Engineer: The target is the MoaD/ThiS family protein from Candidatus Methanosuratincola, possibly one domain of it: MGTVCVRLFADLRERAGRDRAILEFSDRPSIKEVLEKVLVEIPSLEGAVFKNGKFDESYKVMSGKELVPPADFGKKLSDGTVAILPPVSGG

The starting antibody Fv, with heavy (HC) and light (LC) chains each numbered sequentially, is: VH: EVQLQQSGPELVKPGASVKMSCKASGYDFDSSNIHWVKQKPGQGLEWIGFIIIFLGLTKYNEKFKGKATLTSDKSSSTAYMELSSLTSKDSAVYYCARWDPYIGAISYWGQGTTLTVSS VL: DVLMTQTPLSLPVSLGDQASISCRSSQSLEGDYPNNFLEWYLQKPGQSPKLLIYKASKLASGVPDRFSGSGSGTDFTLKISRVEAEDLGVYYCFQDFYSPYTFGGGTKLEIK

In silico complex, binder last:
């Protein structure tokens, strides 16, 4: 069983009403699968970090200490911790 | 304007299954979730679950796992709920309702589908 | 499951009266921030429920301002400043913070 802790920061915590989600998977998930399950578990994230059920790619996803680019969301997760970070202001 | 048009009343025998529909119009069907709620005659409301239309993913109240199955058809803007192994306890009015991501709440309800399971 | 307890179960009123309905939850509906995941619905006889209040205190579109919601954490109140005939029906509170989402048992607002 794969347990993934998804950490939420800044305004995402307010939107979700919590600072994390603990997700259970039967197999090691991809980032894409983690993000989809977060929306199932915390639907209030729609309209913020999700738009029309799609992850807003202006948000950043960390797997452990590594930034995961959207092109790699299909890869299986190697760390049990994922963080969703708000967009970097100022460019 | 937002509308959720539910299928008509159902009279079924115990042990059968029924699939009821909820046709949406007046908004982008893919952009929001559809919730389902049970109301027994003269009683309160009980949340069944929801479906995320864009993804086809569902969340169920544990009490309804194995009883209810939620699906959708994007091409017809229609959500469905199938209830299986019907008993008299399943006789109720069933509502579909749109969850509005901008307010973060269920904002509009269909007119309800009455299910009667004859004993 | 989060238990939602409404009081009173029945509230007889005269038109023009102020009405107050209580909803208590078995767990706090206030997250890490001052958001409360609590809605109020009115179901008029023979109709489907309609949203009145979301996030405990925010008035839904098209709802008259004689309706107001207040409270936080586990204790919530819906008030109607001056009851009109169209306000009669059953009021439900609803929490959508903890799965399974749960409704209160309802409060019937009716004429004396």
């Amino acid at each position: 069983m794969g347990t993934v802790c998804v950490r939420l920061f800044a305004d995402l915590r307010e939107r979700a009403g919590r600072d994390r989600a603990i997700l259970e998977f039967s197999d090691r998930p991809s980032i894409k699968e983690v993000l989809e399950k977060v929306l199932v578990e915390i639907p209030s994230l729609e309209g913020a970090v999700f738009k029309n059920g799609k992850f807003d790619e202006s948000y950043k996803v960390m797997s452990g200490k590594e930034l995961v680019p959207p092109a790699d969301f299909g890869k299986k997760l190697s760390d049990g911790t994922v963080a969703i970070l708000p967009p970097v202001s100022g460019g | 304007e937002v509308q959720l048009q539910q299928s008509g009343p159902e009279l079924v025998k115990p042990g059968a299954s029924v699939k009821m529909s909820c046709k949406a119009s007046g908004y982008d069907f893919d952009s929001s979730n559809i919730h389902w709620v049970k109301q027994k005659p003269g009683q309160g409301l009980e949340w069944i679950g929801f479906i995320i239309i864009f993804l086809g993913l569902t969340k169920y109240n544990e009490k309804f796992k194995g009883k209810a199955t939620l699906t959708s058809d994007k091409s017809s803007s229609t959500a469905y709920m199938e209830l299986s192994s019907l008993t008299s306890k399943d006789s109720a009015v069933y509502y579909c309702a749109r969850w509005d991501p901008y307010i973060g709440a269920i904002s509009y309800w269909g007119q309800g589908t009455t299910l009667t399971v004859s004993s | 499951d989060v238990l939602m307890t409404q009081t009173p179960l029945s509230l007889p009123v005269s038109l023009g009266d102020q009405a107050s309905i209580s909803c208590r939850s078995s767990q706090s509906l206030e997250g890490d921030y001052p958001n409360n995941f609590l809605e109020w619905y009115l179901q008029k006889p023979g109709q489907s429920p309609k949203l009145l209040i979301y996030k405990a205190s925010k008035l839904a579109s098209g709802v008259p301002d004689r309706f107001s919601g207040s409270g936080s954490g586990t204790d919530f109140t819906l008030k109607i400043s001056r009851v009109e005939a169209e306000d009669l029906g059953v009021y439900y509170c609803f929490q959508d913070f903890y799965s399974p989402y749960t409704f209160g048992g309802g409060t019937k607002l009716e004429i004396k």

Analyst: All structures and binding effects here are computational predictions, with no experimental measurements behind them.

Engineer: Would HC S31->Y + HC K59->R make the binder better?

Analyst: Probably not; it looks worse. In the baseline, HC S31 grazes target E46 and N52, while HC K59 rests on target V40 and forms a salt bridge with E41. Arginine keeps the charge, but the variant has no reliable pose, so the cause is unclear.

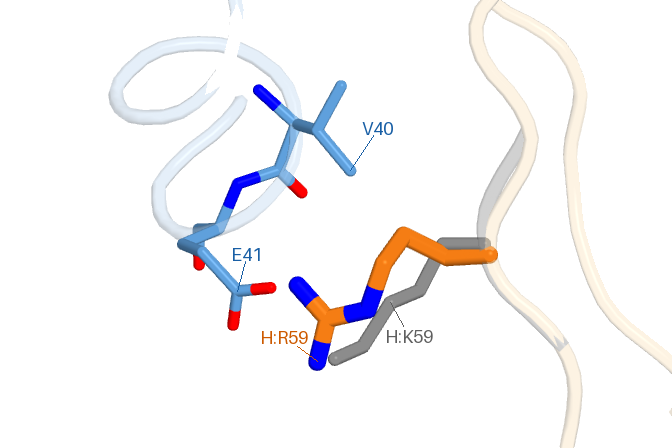
HC K59->R overlaid on the baseline pose near target V40 and E41, with the old side chain gray, the new one orange and target residues blue. Here and below, any dashes link polar atoms that lie close in one sampled model; the text goes by what most predictions agree on, which may be fewer bonds.

Engineer: How does LC E30->S alter the interaction?

Analyst: It is greatly enhanced in the prediction, making this the baseline. The CDR-L1 glutamate has no steady contact, and serine only brushes target G17. Nearby, though, LC Y33 gains target G17 and R18, and LC P34 gains E14. LC D32 loses a backbone hydrogen bond but also its proximity to the like-charged target D19. Removing an acid may let the loop settle better.

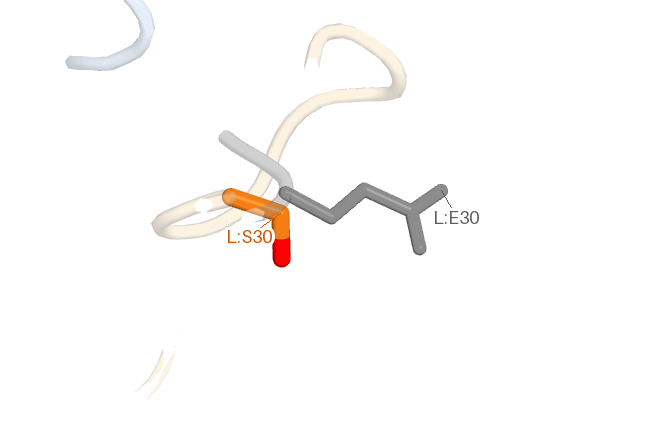
LC E30->S, with no target residue near enough to draw.

Engineer: Would HC N33->T + HC W99->Y + HC G104->I tighten or loosen the grip?

Analyst: Tighten it, by prediction, so all three carry forward. HC T33 hydrogen-bonds to target E46, where asparagine only skimmed P43. In CDR-H3, HC Y99 keeps target E46 but gives up P43 and S44, while HC I104 lies against target R15 and S44, filling space glycine leaves empty. The credit can't be divided here.

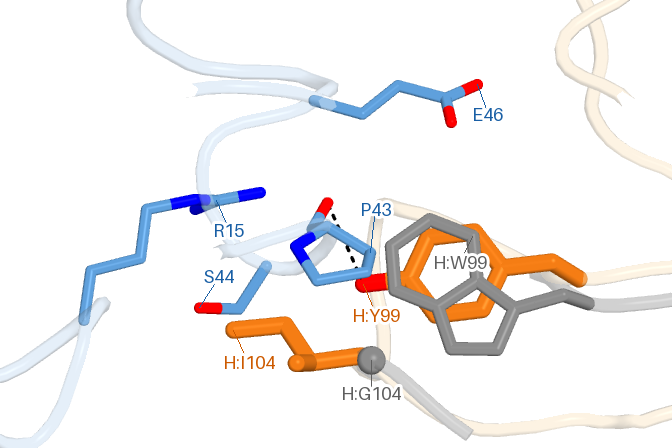
HC W99->Y and HC G104->I with target R15, P43, S44 and E46.

Engineer: Is HC S31->L + HC F54->W + LC Y101->L an improvement on the baseline?

Analyst: No, a predicted step backward. HC L31 still meets target N52. HC W54 keeps target L39, F50 and G53 but loses E46, as does HC Y99. LC L101 lacks tyrosine's faint touch on target P43. Thinner packing around E46 may contribute.

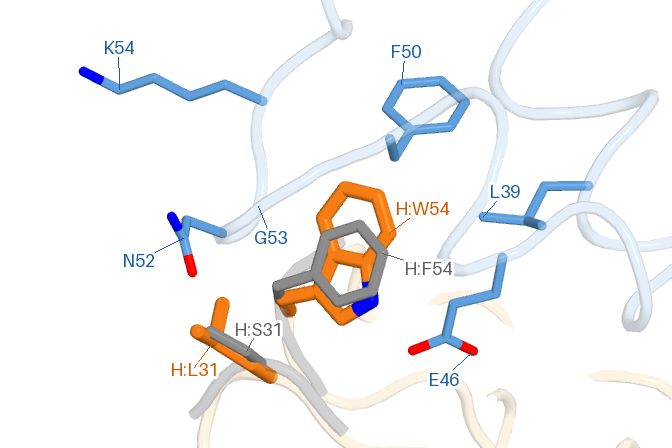
HC F54->W and HC S31->L with target L39, E46, F50, N52, G53 and K54.

Engineer: If I drop HC I104->R + LC S30->N + LC F37->Y, do I miss a better binder?

Analyst: No, predicted binding declines sharply, with no dependable pose. Arginine would put positive charge beside target R15, and tyrosine adds a hydroxyl where LC F37 lies on target A16 and G17. Either could hurt, and the peripheral LC S30 substitution isn't cleared.

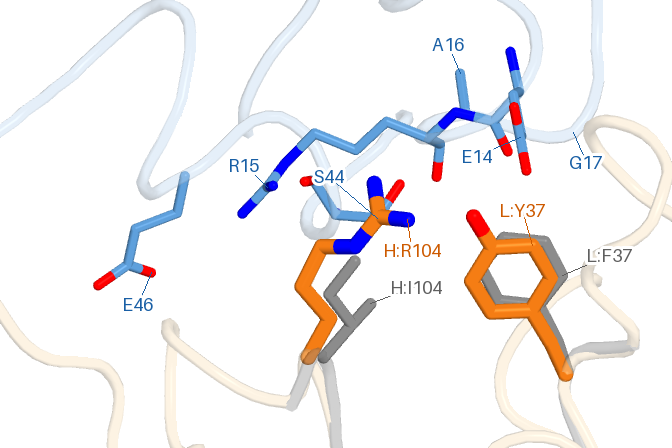
HC I104->R and LC F37->Y overlaid on the baseline pose, near target E14 through G17, S44 and E46.

Engineer: Would HC F54->D + LC Y33->N give a better binder?

Analyst: Probably not; it looks far worse, and its placement is uncertain. HC F54 covers target L39, E46, F50 and G53, while LC Y33 spans target R13, E14, G17 and R18. Both broad rings give way to small polar groups, and aspartate probably suits that partly greasy, partly acidic patch poorly.

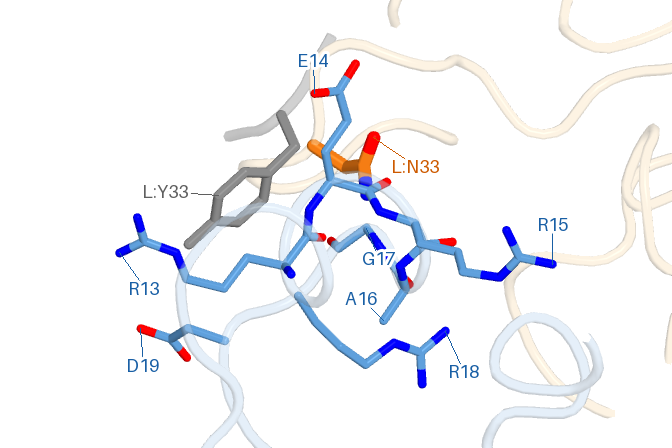
LC Y33->N overlaid on the baseline pose beside target R13 through D19.

Engineer: What does HC S32->N + LC Y101->K do to the interaction?

Analyst: The prediction has it diminished. Like their predecessors, HC N32 hardly reaches target E46 and LC K101 hardly reaches target P43. HC T33 even gains a backbone hydrogen bond to E46, so the contacts don't explain the decline.

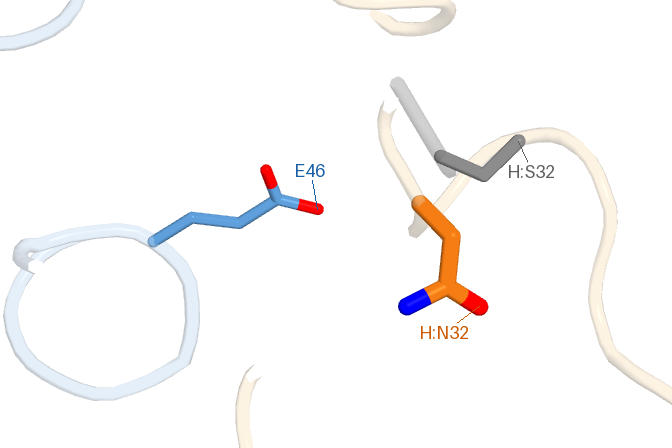
HC S32->N beside target E46.

Engineer: Tighter or looser with HC F54->W + HC Y99->K + LC F97->L?

Analyst: Neither, likely, so the baseline stays. HC W54 trades target E46 for K54. HC K99 leaves E46 and only skims target P43 and S44. LC L97 loses phenylalanine's close packing on target G17 and R18, and its backbone hydrogen bond. New CDR-L1 contacts, including LC D32 bonding to target G17, may compensate.

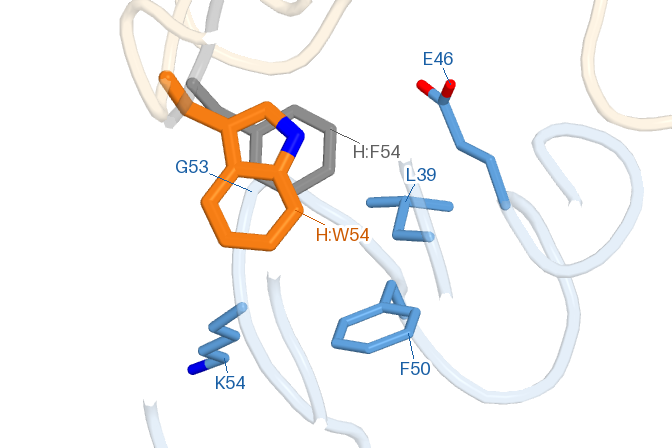
HC F54->W with target L39, E46, F50, G53 and K54.

Engineer: Does HC S31->D + HC F50->E + LC Y101->I improve on the baseline?

Analyst: No, it is a large predicted step backward, without a trustworthy pose. HC F50 in CDR-H2 sits on target V40 and P43, a nonpolar surface where glutamate would be costly to bury. That is my suspect, but the acid near target N52 or the lost tyrosine near P43 could contribute.

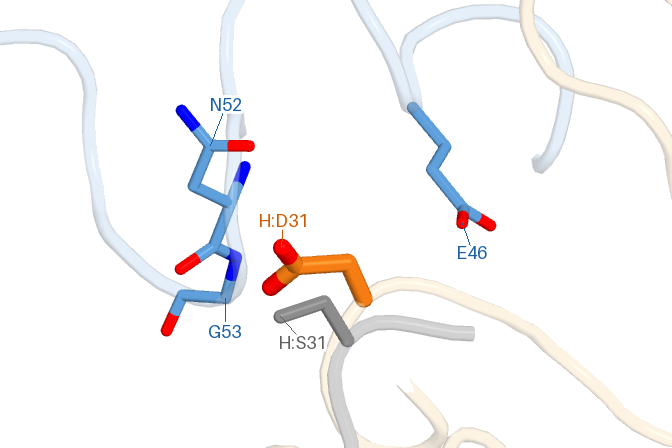
HC S31->D overlaid on the baseline pose near target E46, N52 and G53.

Engineer: Would skipping HC L57->F + HC K59->F + HC Y99->R mean missing a better binder?

Analyst: No, computed binding falls steeply and no clear pose emerges. The substitutions add bulk against target E36 and V40, remove the salt bridge to E41, and replace the ring on E46. Arginine might pair with that glutamate, but any such benefit fails to rescue this combination.

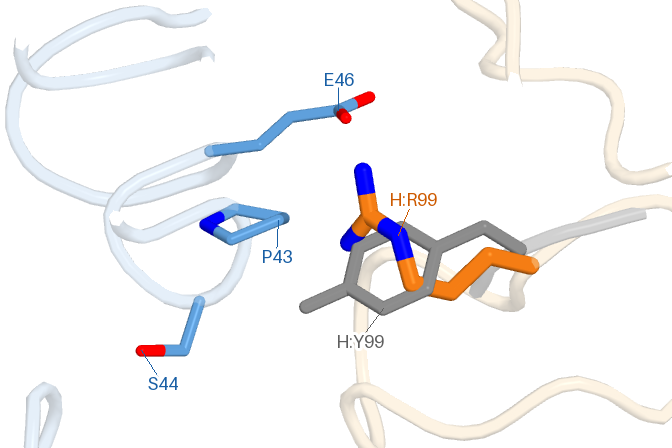
HC Y99->R overlaid on the baseline pose near target P43, S44 and E46.

Engineer: Would LC Y33->D + LC F37->H make it better?

Analyst: Probably not; it looks much worse, with no convincing pose. Both CDR-L1 rings flanking target G17 change. Aspartate might seem suited to target R13 and R18, but the acidic E14 and D19 are close too, and it cannot cover tyrosine's footprint.

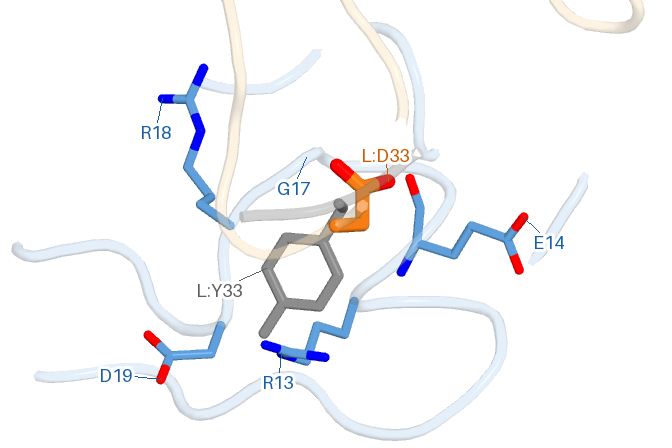
LC Y33->D with target R13, E14, G17, R18 and D19.

Engineer: How does HC L57->A + LC Y33->N + LC K58->N affect the interaction?

Analyst: It is diminished in the model. HC A57 lets go of target E36 and just grazes V40, while LC position 58 makes no steady contact either way. LC N33 hydrogen-bonds to the backbone of target R13 and E14 but loses packing on R13 and R18. LC P34 also leaves E14, and LC D32 again nears target D19. The new bonds may not repay the lost ring.

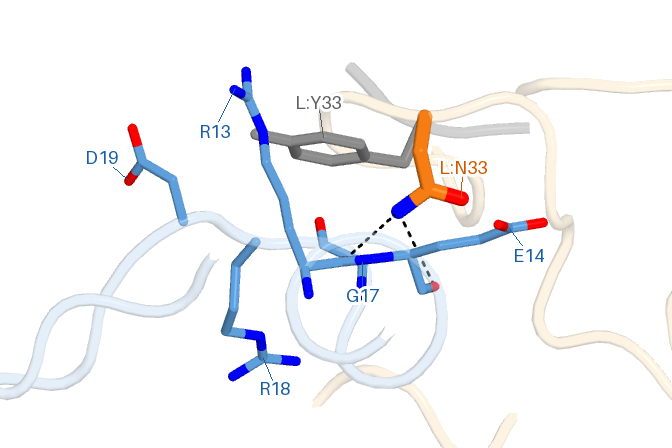
LC Y33->N with target R13, E14, G17, R18 and D19.

Engineer: Would HC L57->A + LC G31->Q tighten or loosen the hold?

Analyst: It is expected to tighten it, and both join the baseline. LC Q31 reaches onto target R18, where glycine only brushed G17, and LC F37 picks up target S44. Alanine sheds the same packing as before, so HC L57 seems dispensable here. The longer glutamine plausibly supplies the gain, though it isn't isolated.

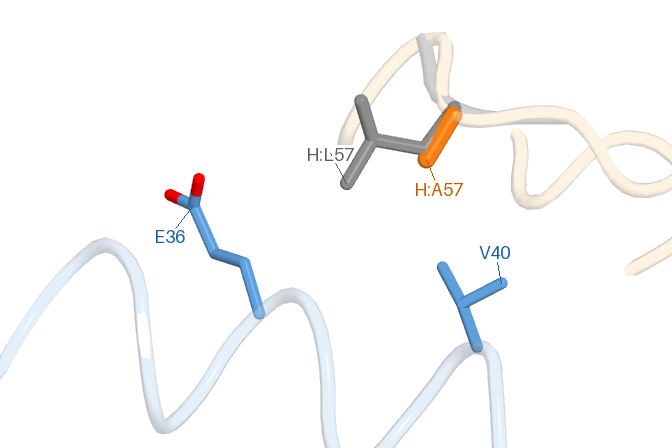
HC L57->A with target E36 and V40.

Engineer: Is LC F97->Y an improvement?

Analyst: No, the predictions are roughly equal, and phenylalanine stays. This CDR-L3 ring keeps its packing on target G17 and R18 and its backbone hydrogen bond to R18. Tyrosine adds a bond to the G17 backbone, which may only repay the cost of taking its hydroxyl out of water.

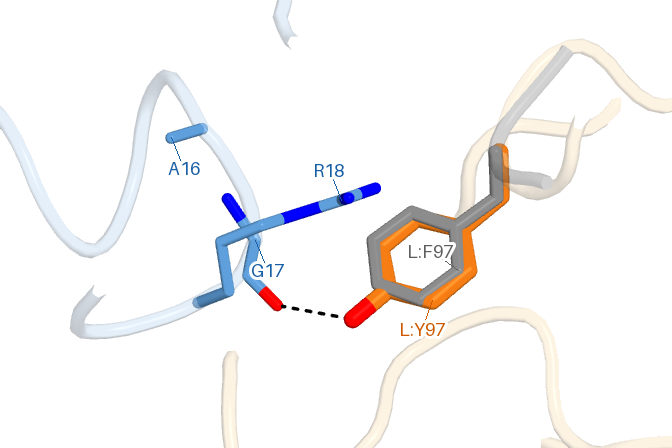
LC F97->Y with target A16, G17 and R18.

Engineer: Suppose I drop LC Y101->R. Am I losing a better binder?

Analyst: No, modelled binding declines. Both side chains scarcely touch target P43, but HC Y99 shifts from target E46 toward P43 and S44, and LC F37 loses S44. Every variant replacing LC Y101 fares worse, so it may support its neighbours.

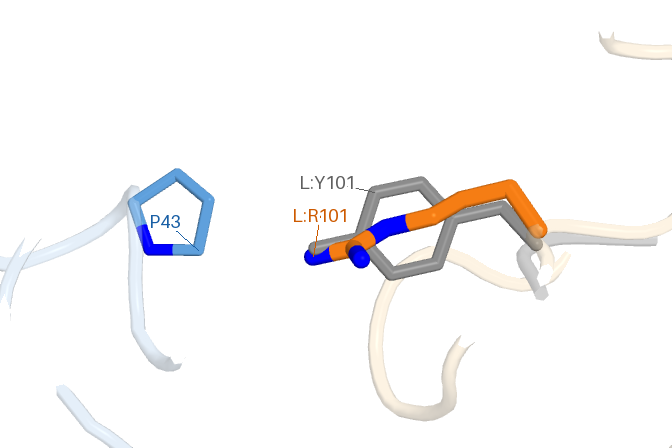
LC Y101->R beside target P43.

Engineer: Would HC S32->H + LC F37->H be better?

Analyst: Probably not; it looks worse. HC H32 stays marginal to target E46, while neighbouring HC S31 loses target N52 and G53. LC H37 hydrogen-bonds to the backbone of target R15 and A16 but gives up packing on G17 and S44. Polar bonds may again be a poor trade for coverage.

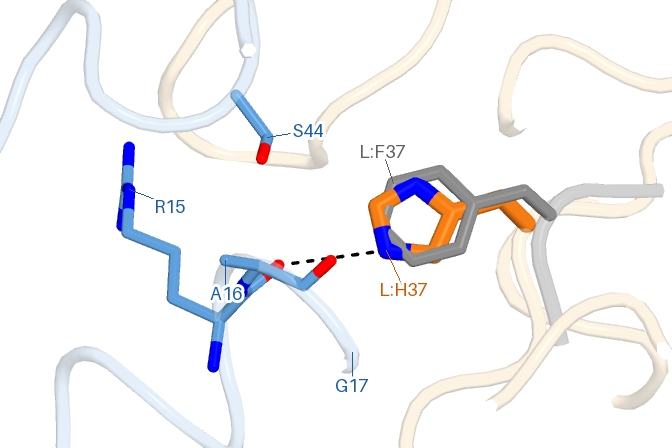
LC F37->H with target R15, A16, G17 and S44.

Engineer: How does HC T33->D change the interaction?

Analyst: It is severely diminished in the prediction, leaving no credible pose. The CDR-H1 threonine hydrogen-bonds to target E46. Aspartate cannot normally donate that bond and brings like charges together, a likely reason one substitution does so much.

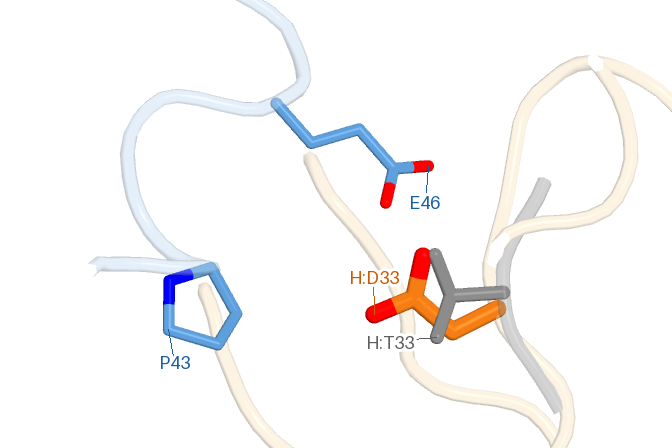
HC T33->D overlaid on the baseline pose near target P43 and E46.

Engineer: Would HC Y99->W tighten or loosen the grip?

Analyst: Loosen it, according to the model. Tryptophan regains target P43 and S44 while keeping E46, yet HC T33 loses its bond to E46, HC S31 its bond to target G53, and HC F54 its packing on target F50. The larger ring seems to unsettle its neighbours.

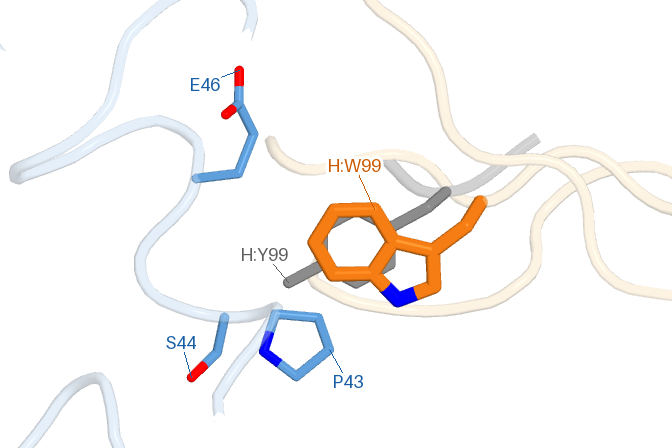
HC Y99->W with target P43, S44 and E46.

Engineer: Which design comes out best, and what does this target want?

Analyst: The best carries HC N33->T + HC L57->A + HC W99->Y + HC G104->I + LC E30->S + LC G31->Q. It has a confidently modelled interface and is predicted to bind far better than the start: VH: EVQLQQSGPELVKPGASVKMSCKASGYDFDSSTIHWVKQKPGQGLEWIGFIIIFLGATKYNEKFKGKATLTSDKSSSTAYMELSSLTSKDSAVYYCARYDPYIIAISYWGQGTTLTVSS VL: DVLMTQTPLSLPVSLGDQASISCRSSQSLSQDYPNNFLEWYLQKPGQSPKLLIYKASKLASGVPDRFSGSGSGTDFTLKISRVEAEDLGVYYCFQDFYSPYTFGGGTKLEIK

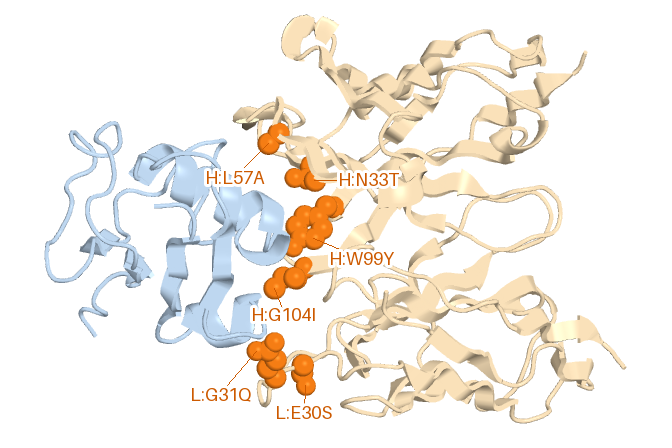
The final complex, with the target pale blue, the binder pale orange and side chains differing from the start as orange spheres.

Analyst: Along target R13 through R18, the predictions favor aromatic rings at LC 33, 37 and 97, serine over glutamate at LC 30, and probably glutamine at LC 31. Around target L39, V40 and P43, they favor retaining the nonpolar HC F50, I52 and F54, with HC K59 pairing with target E41; HC 57 can be small.

At target E46, they favor a neutral hydrogen-bond donor such as HC T33, alongside tyrosine rather than tryptophan at HC 99. HC I104 suits the space by target R15 and S44, and LC Y101 is worth keeping despite its slight contact.

They disfavor acid beside target E46 and, less certainly because those substitutions come in groups, charge on the nonpolar patches or small polar replacements for the CDR-L1 rings.